# Designing an antibody against RADIALIS-like 4, one change at a time

Some protein surfaces offer a binder one obvious handle. The helical face considered here offers a mixture: greasy side chains, aromatic rings, and acids and bases set close together. A binder has to bury the greasy parts without stranding a charge, and match each charge with its opposite without crowding like against like.

The target is RADIALIS-like 4, a small plant protein of the MYB-related family. The binder is an antibody Fv, a heavy-chain and a light-chain variable domain. Residues are numbered sequentially along each chain as shown.

Target: MASSSMSTSSWTAREDKQFEMALAKFDKDTPDRWQKIARAVGGKSTEEVKRHYELLLRDVNDIESGRYPQPRYRNTN

Starting design: VH: QVHLQQSGAELMKPGASVKISCKATGYTFELSYIEWVKQRPGHGLEWLGEIRPLDGKTHYNEKFKGKATFTTDTSSNTAYMQLSSLTSEDSAVYYCSRVDFVRNKYYWGQGTSVTVSS VL: DIVMTQATPSIPVTPGESVSISCRSNKSLPEKYGAILFYWFLQRPGQSPRLLIFRVSNRASGVPDRFSGSGSGTAFTLRISRVEAADVGIYFCLQLLYRPYTFGAGTKLELK

On the target, the site combines Leu55, Leu56, Leu57 and Val60 with the rings of Trp34 and Tyr53, the bases Lys50, Arg51 and Arg58, and the acids Glu54, Asp59, Asp62 and Glu64. Most of it is helical; Asp29 sits in a loop.

Everything below is computed, not measured: the structures are models, and each verdict comes from a structure prediction model's score for the interface, not from an experiment. Each round altered the best design so far, the incumbent. The model could not place the starting design with confidence, so its contacts are tentative.

## Round 1: heavy-chain R52Y

This change, in CDR-H2, replaced a long positive side chain with an aromatic one, and it is predicted to be advantageous. Arg52 had no reliable contact in the starting model. Tyr52 made only a glancing contact with the target's Arg67. One possible reason is that a neutral ring suits a neighborhood with target arginines better than another positive charge. Tyr52 was carried forward.

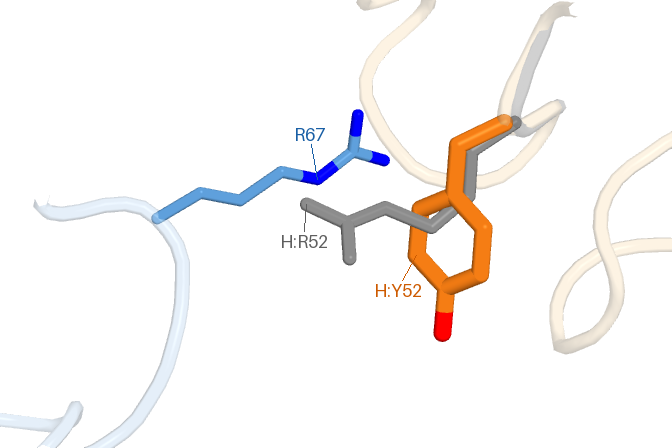
Heavy-chain R52Y beside target Arg67, with the old side chain in gray, the new one in orange and the target in blue. In every panel, a dashed line is a polar contact in that particular model; the description keeps to bonds found in a majority of the models.

## Round 2: heavy-chain V102Y with light-chain Y98L

One change enlarged a CDR-H3 side chain; the other removed a ring from CDR-L3. Together they are predicted to be damaging, so the incumbent stayed. In it, heavy-chain Val102 rested against the target's Trp34 and Lys50, while the backbone of light-chain Tyr98 hydrogen-bonded to Asn61. The variant had no trustworthy placement. Tyrosine may be too large for the space Val102 filled, but the pair cannot show which change did the harm.

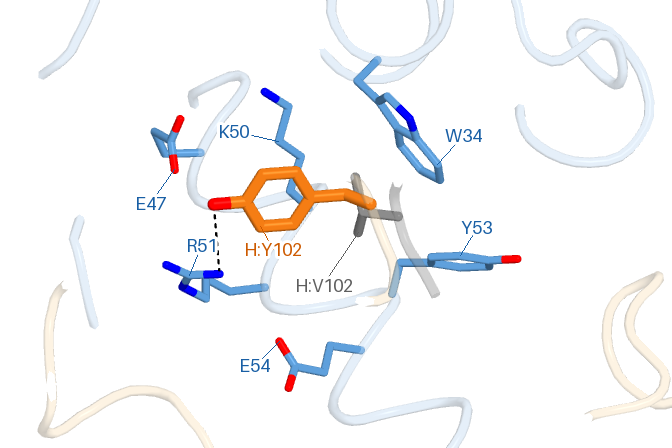
Heavy-chain V102Y near target Trp34, Lys50, Tyr53 and Glu54.

## Round 3: light-chain Y98S

Here the CDR-L3 tyrosine became a small, polar serine, on its own. The change is predicted to be tolerated, with no real difference from the incumbent, which was kept. The hydrogen bond from residue 98's backbone to the target's Asn61 was no longer seen, and Ser98 found no lasting contact. At this stage, the tyrosine side chain had no recorded contact of its own to lose.

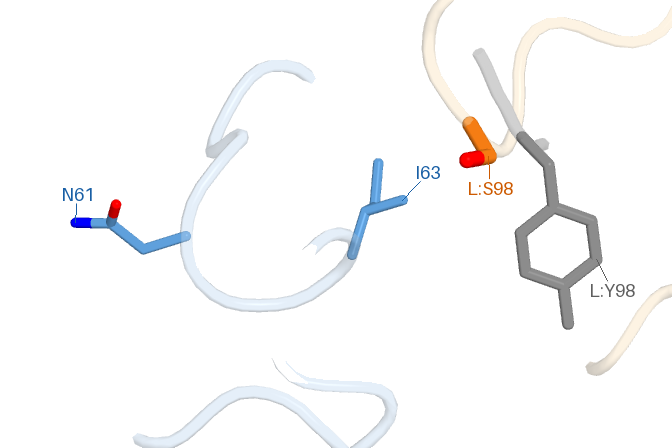
Light-chain Y98S near target Asn61 and Ile63.

## Round 4: light-chain Y33Q

This single change in CDR-L1 swapped an aromatic side chain for a polar amide. It is predicted to be damaging, and Tyr33 stayed. That tyrosine had lain against the target's Glu20, Leu56, Leu57 and Val60, a largely greasy patch. Glutamine has no ring and is more polar, which probably suits the patch less well. The model could not place the variant reliably.

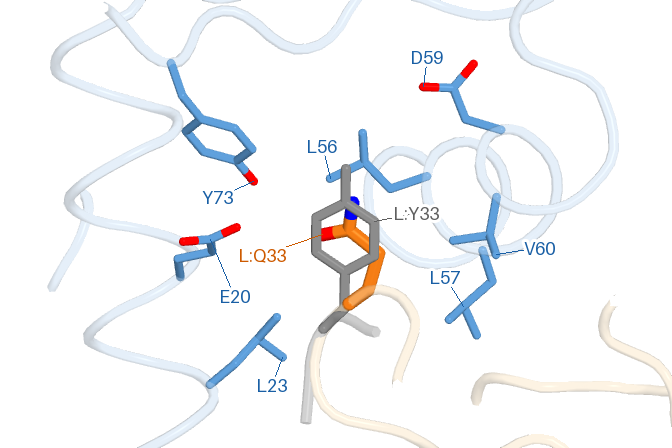
Light-chain Y33Q near target Glu20, Leu56, Leu57 and Val60.

## Round 5: heavy-chain D55N with light-chain L37I and L96T

These changes removed a negative charge from CDR-H2, reshaped a greasy side chain in CDR-L1 and put a polar one into CDR-L3. The trio is predicted to be damaging and was dropped. Heavy-chain Asp55 had paired with the target's Arg67, light-chain Leu37 had brushed Leu57, and the backbone of light-chain Leu96 had hydrogen-bonded to Asn61. Asparagine cannot replace the charge of Asp55, a plausible part of the loss, but the three effects cannot be separated.

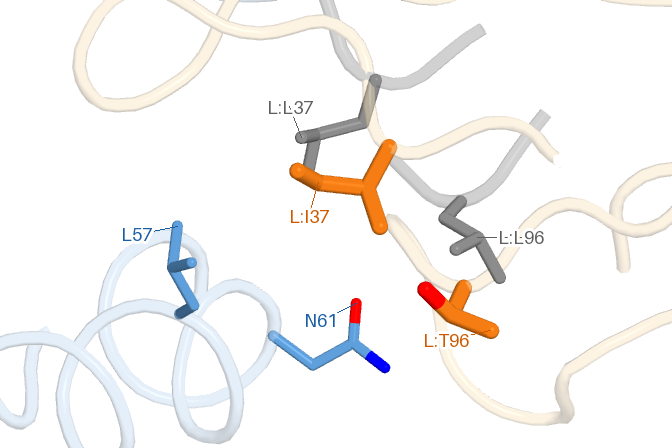
Light-chain L37I and L96T near target Leu57 and Asn61.

## Round 6: heavy-chain D100S with light-chain E31K

A CDR-H3 acid became a small polar residue, and a CDR-L1 acid became a base. The pair is predicted to be advantageous, and both changes entered the incumbent. Asp100 had sat near the target's Glu54, negative facing negative; Ser100 hydrogen-bonded to it instead. Relief of that repulsion is a likely contributor. Light-chain residue 31 had no steady contact before or after, though its share cannot be ruled out. Heavy-chain Val102 also came to rest against Tyr53.

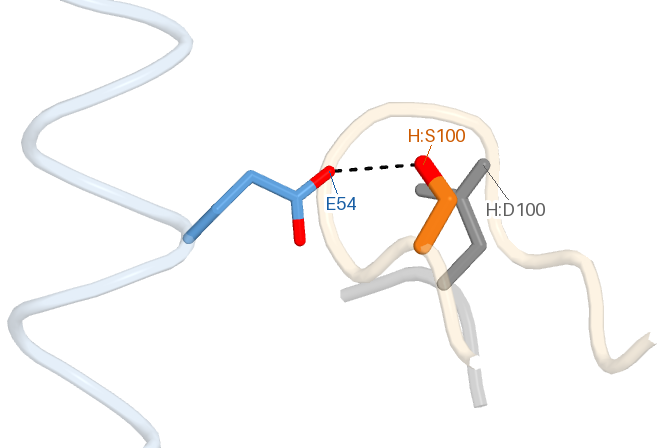
Heavy-chain D100S beside target Glu54.

## Round 7: heavy-chain Y52R with heavy-chain S100D

Both changes restored residues from the starting design, in CDR-H2 and CDR-H3. Together they are predicted to be damaging, and the incumbent held. Its Tyr52 hydrogen-bonded to the target's Arg51 and lay against Leu55, while Ser100 hydrogen-bonded to Glu54. The reversals would put positive near positive and negative near negative, a reasonable explanation for the loss. With no dependable pose for the variant, that remains an inference.

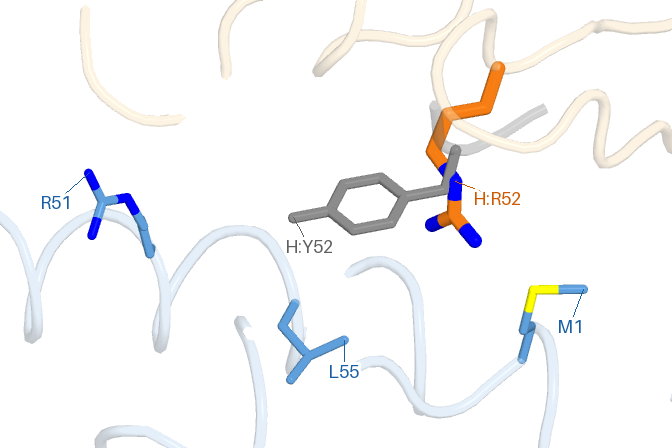
Heavy-chain Y52R near target Arg51 and Leu55.

## Round 8: heavy-chain S100G with light-chain L97F

Glycine took away the CDR-H3 serine's side chain, and phenylalanine enlarged a CDR-L3 position. The combination is predicted to be strongly damaging and was not kept. Ser100 had been hydrogen-bonded to the target's Glu54; glycine has no side chain to offer in its place. Light-chain Leu97 had only grazed Asn61, so the cost of the larger ring is unclear. The variant could not be placed with confidence.

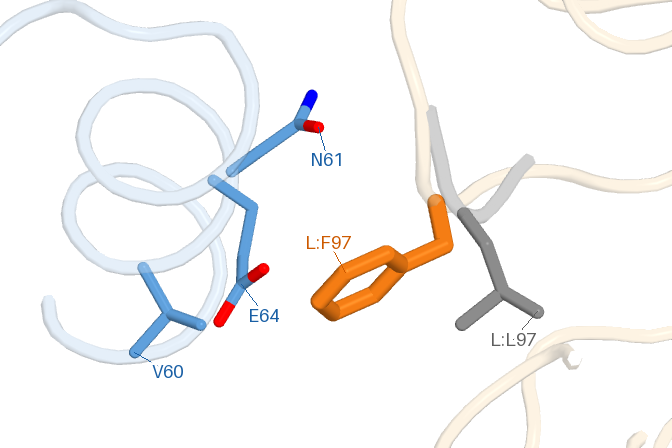
Light-chain L97F near target Val60, Asn61 and Glu64.

## Round 9: heavy-chain L31D with light-chain F38L

An acid replaced a greasy residue in CDR-H1, and a smaller greasy residue replaced a ring in CDR-L1. This pair is predicted to be advantageous and was carried forward. Leu31 had lain against the target's Arg51, whereas Asp31 showed no steady contact in the new model. Its negative charge near a positive residue may still help. Light-chain residue 38 touched nothing reliably in either model, so the contacts leave much of the gain unexplained.

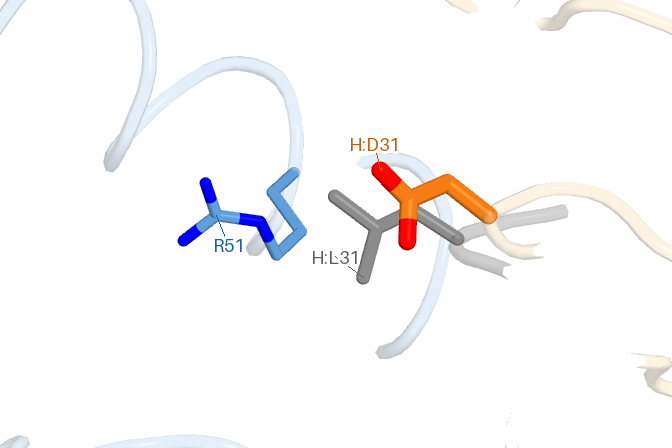
Heavy-chain L31D near target Arg51.

## Round 10: heavy-chain E30P with light-chain L29I

Proline replaced an acid in CDR-H1, and isoleucine replaced leucine in CDR-L1. The two are predicted to be advantageous together, and both joined the incumbent. Neither position had a steady target contact before or after. Elsewhere, light-chain Tyr98 now lay against the target's Asn61, but nothing in the contacts explains how the changes produced that.

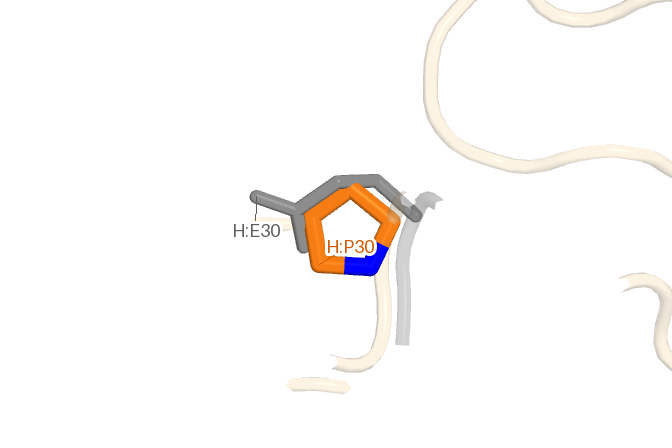
Heavy-chain E30P, with no target residue close enough to be drawn.

## Round 11: heavy-chain V99W with light-chain Y98S

A bulky ring entered CDR-H3 while one left CDR-L3. The result is predicted to be strongly damaging, and the incumbent was retained. Trp99 gained a hydrogen bond from its backbone to the target's Arg58, where Val99 had made only slight contact with Glu54 and Arg58. Against that, Ser98 lost Tyr98's contact with Asn61, and heavy-chain Tyr52, Ser100 and Phe101 lost contacts with Arg51, Glu54 and Tyr53 respectively. Tryptophan's bulk may have disturbed its neighbors, though the serine's part is not isolated.

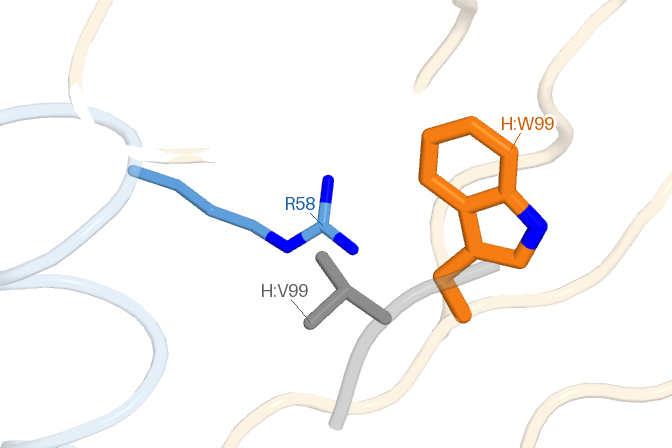
Heavy-chain V99W beside target Arg58.

## Round 12: heavy-chain F101H with light-chain K32P

Histidine replaced a greasy ring in CDR-H3, and proline replaced a base in CDR-L1. Both together are predicted to be strongly damaging, so neither was kept. Phe101 had nestled against the target's Tyr53, Glu54, Leu57 and Arg58, and its backbone had hydrogen-bonded to Glu54. His101 instead met Lys50, Arg51 and Glu54 in a shifted pose. Light-chain Lys32 had formed a salt bridge with Glu64 and touched Val60; Pro32, which carries no charge, had no steady contact. Lost greasy contact and lost charge pairing are both plausible causes.

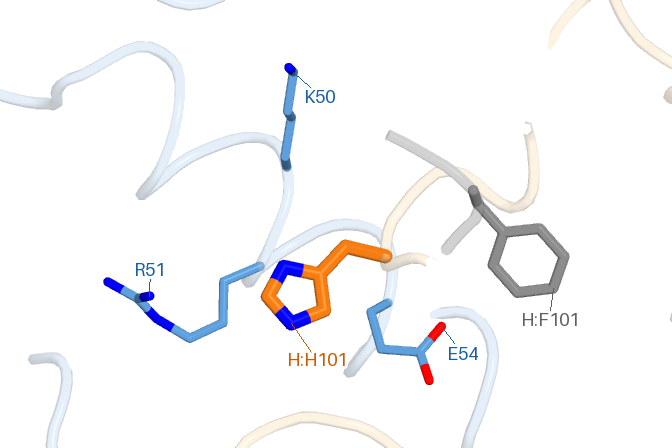
Heavy-chain F101H near target Lys50, Arg51 and Glu54.

## Round 13: heavy-chain K105P with light-chain R99L

These changes removed a positive charge from CDR-H3 and another from CDR-L3. The pair is predicted to be strongly damaging and was set aside. Heavy-chain Lys105 had no steady contact, but the side chain of light-chain Arg99 hydrogen-bonded to the backbone of the target's Arg58. Leucine's side chain cannot form that bond, a likely part of the loss. The proline's effect is unknown, and the variant had no reliable pose.

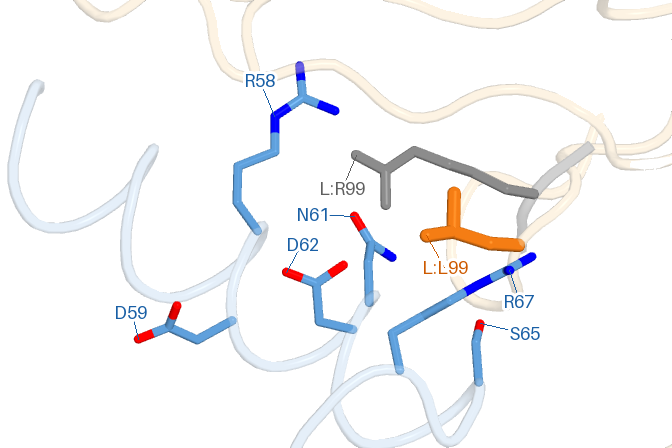
Light-chain R99L near target Arg58, Asp59, Asn61 and Asp62.

## Round 14: heavy-chain R103E with light-chain I36T and Y101W

A CDR-H3 base became an acid, a greasy CDR-L1 residue became polar, and one CDR-L3 ring replaced another. The trio is predicted to be advantageous and became part of the incumbent. None of the new side chains had a steady target contact; the old light-chain Tyr101 had merely skimmed Arg58. Light-chain Tyr98 did gain contacts with Val60 and Glu64, but the model does not show which change, if any, was responsible.

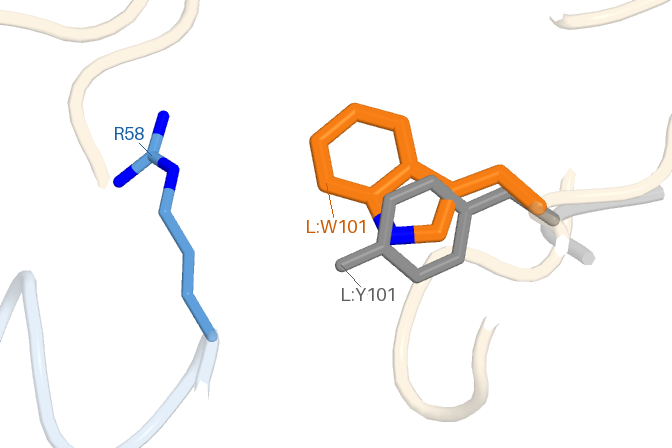
Light-chain Y101W near target Arg58.

## Round 15: heavy-chain Y33F with light-chain R55Q

Phenylalanine replaced tyrosine in CDR-H1, losing a hydroxyl, and glutamine replaced a base in CDR-L2. The pair is predicted to be tolerated, about level with the incumbent, which stayed. Phe33 kept the contact with the target's Arg58 and added Leu55. Gln55 lost Arg55's salt bridge with Asp29 and only skirted Tyr53. The pose shifted, and heavy-chain Asn104 hydrogen-bonded to Asp29, which may have offset some of the loss.

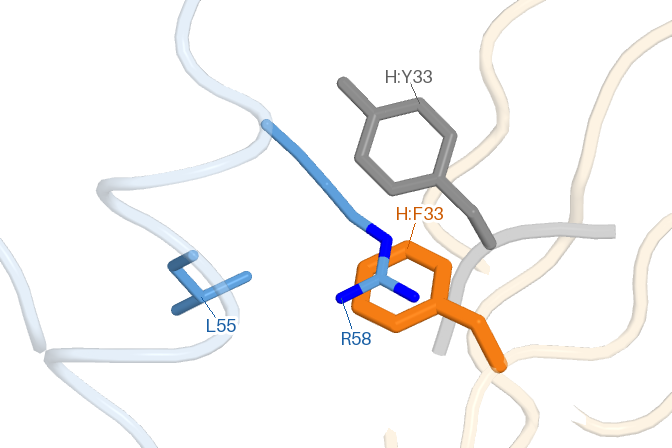
Heavy-chain Y33F near target Leu55 and Arg58.

## Round 16: light-chain Y33S with light-chain R55F

Serine took the place of the CDR-L1 tyrosine, and a ring took the place of the CDR-L2 arginine. This pair is predicted to be damaging and was rejected. Tyr33 had covered the target's Glu20, Leu23, Leu56, Leu57 and Val60; Ser33 kept only a hydrogen bond to Glu20. Phe55 gave up the salt bridge with Asp29 for slight contact with Tyr53 and Leu57. The loss of greasy contact at position 33 is a likely contributor, in line with the earlier glutamine result.

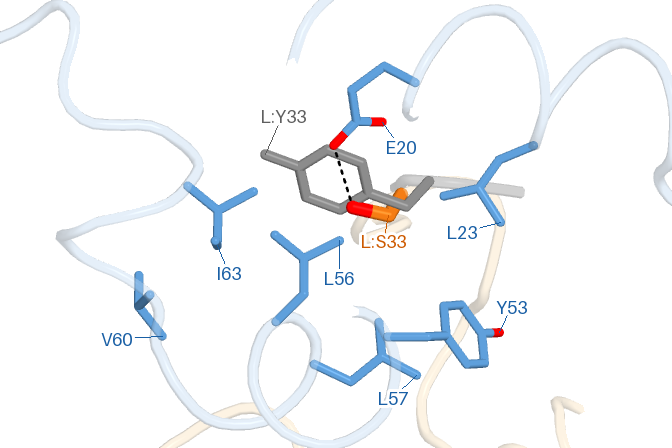
Light-chain Y33S near target Glu20, Leu23, Leu56, Leu57 and Val60.

## Round 17: heavy-chain S100D with light-chain R99L

The CDR-H3 serine became an acid again, and the CDR-L3 arginine became greasy. Together these are predicted to be damaging, and the incumbent remained. Asp100 faced the target's Glu54 as like charge, where Ser100 had made a hydrogen bond. Leu99 still touched Asn61 but lost Arg99's salt bridge with Asp62 and its hydrogen bond to the backbone of Arg58. Either charge problem could account for the result. New contacts in the shifted pose, including a salt bridge from heavy-chain Glu103 to Lys50, did not make up for it.

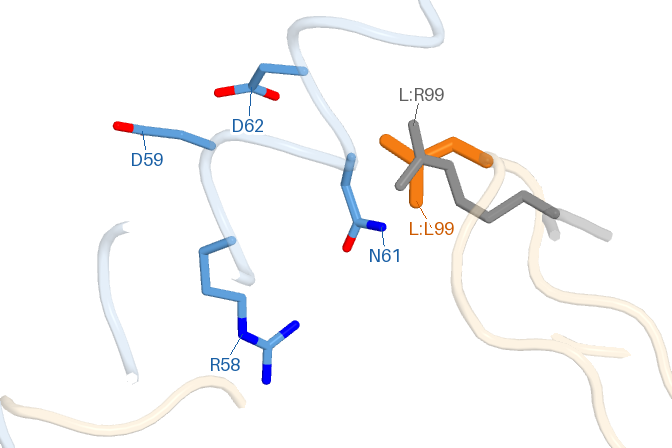
Light-chain R99L near target Arg58, Asp59, Asn61 and Asp62.

## Round 18: heavy-chain S100D with light-chain L97E

The same CDR-H3 acid was paired with a second new acid, in CDR-L3. The combination is predicted to be damaging, and the incumbent stood. Asp100 again sat near the target's Glu54, negative against negative. Glu97 lost Leu97's greasy contact with Val60, though its backbone hydrogen-bonded to Asn61. Repulsion at position 100 is a reasonable suspect, with the share of L97E unresolved.

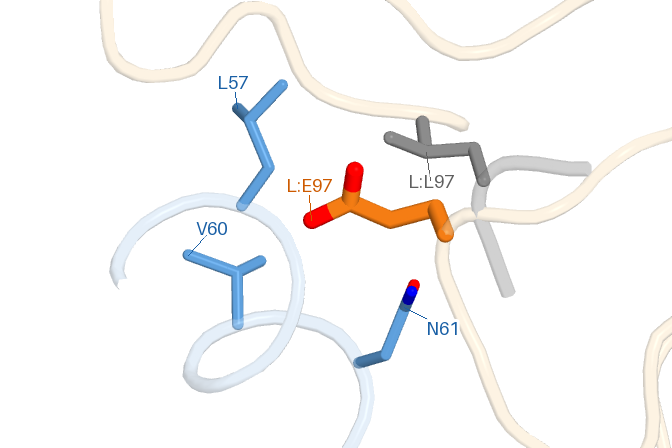
Light-chain L97E near target Leu57, Val60 and Asn61.

## The final design

The best design was the incumbent established in round 14. It carries heavy-chain E30P, L31D, R52Y, D100S and R103E, and light-chain L29I, E31K, I36T, F38L and Y101W. It is predicted to be far better than the starting design, and its modelled interface is confident.

Final design: VH: QVHLQQSGAELMKPGASVKISCKATGYTFPDSYIEWVKQRPGHGLEWLGEIYPLDGKTHYNEKFKGKATFTTDTSSNTAYMQLSSLTSEDSAVYYCSRVSFVENKYYWGQGTSVTVSS VL: DIVMTQATPSIPVTPGESVSISCRSNKSIPKKYGATLLYWFLQRPGQSPRLLIFRVSNRASGVPDRFSGSGSGTAFTLRISRVEAADVGIYFCLQLLYRPWTFGAGTKLELK

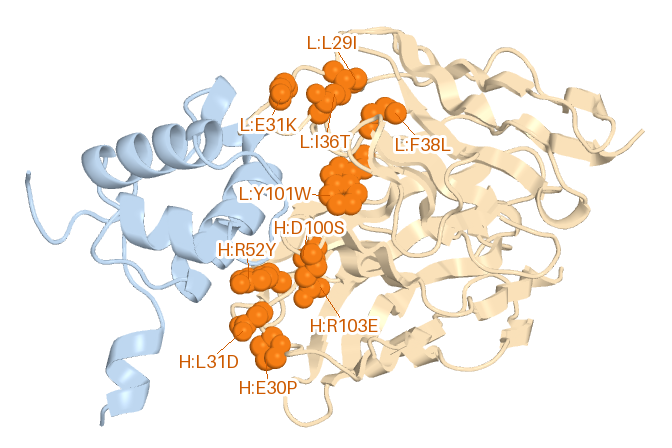
The whole final complex, with the target in pale blue, the binder in pale orange and the side chains that differ from the start as orange spheres.

## What this target wants from a binder

The predictions favor a greasy and aromatic core with charges matched around it. In the heavy chain, Phe101 and Val102 cover the region around the target's Tyr53, Glu54 and Leu57. Histidine at 101 and tyrosine at 102 each appeared only in losing pairs, so keeping the originals is a cautious choice. In the light chain, an aromatic residue at 33 has firmer support: glutamine was damaging alone, and serine was damaging in a pair.

Beside Glu54, heavy-chain position 100 favors a small, neutral side chain able to hydrogen-bond. Serine arrived in a winning pair, and every later return to aspartate, or change to glycine, lost, though always with a companion. Heavy-chain position 52 favors tyrosine over arginine, a preference that rests on a change tested alone.

Around the edges, opposite charges look useful. In the final model, heavy-chain Asp31 pairs with Arg51, light-chain Lys32 with Glu64, and light-chain Arg99 with Asp62. Replacing Arg99 with leucine lost twice, both times in company. The Arg55 pairing with Asp29 seems less critical, since glutamine there was tolerated alongside another change. Light-chain Tyr98 is also uncertain: serine was tolerated early, before the tyrosine had gained its later contacts, and lost only when paired with V99W.

The things to avoid, then, are an acid facing Glu54, polar replacements in the greasy patch under light-chain Tyr33, and, more tentatively, extra bulk in the middle of CDR-H3. Several helpful changes touched nothing on the target, a reminder that contacts alone do not explain every predicted gain.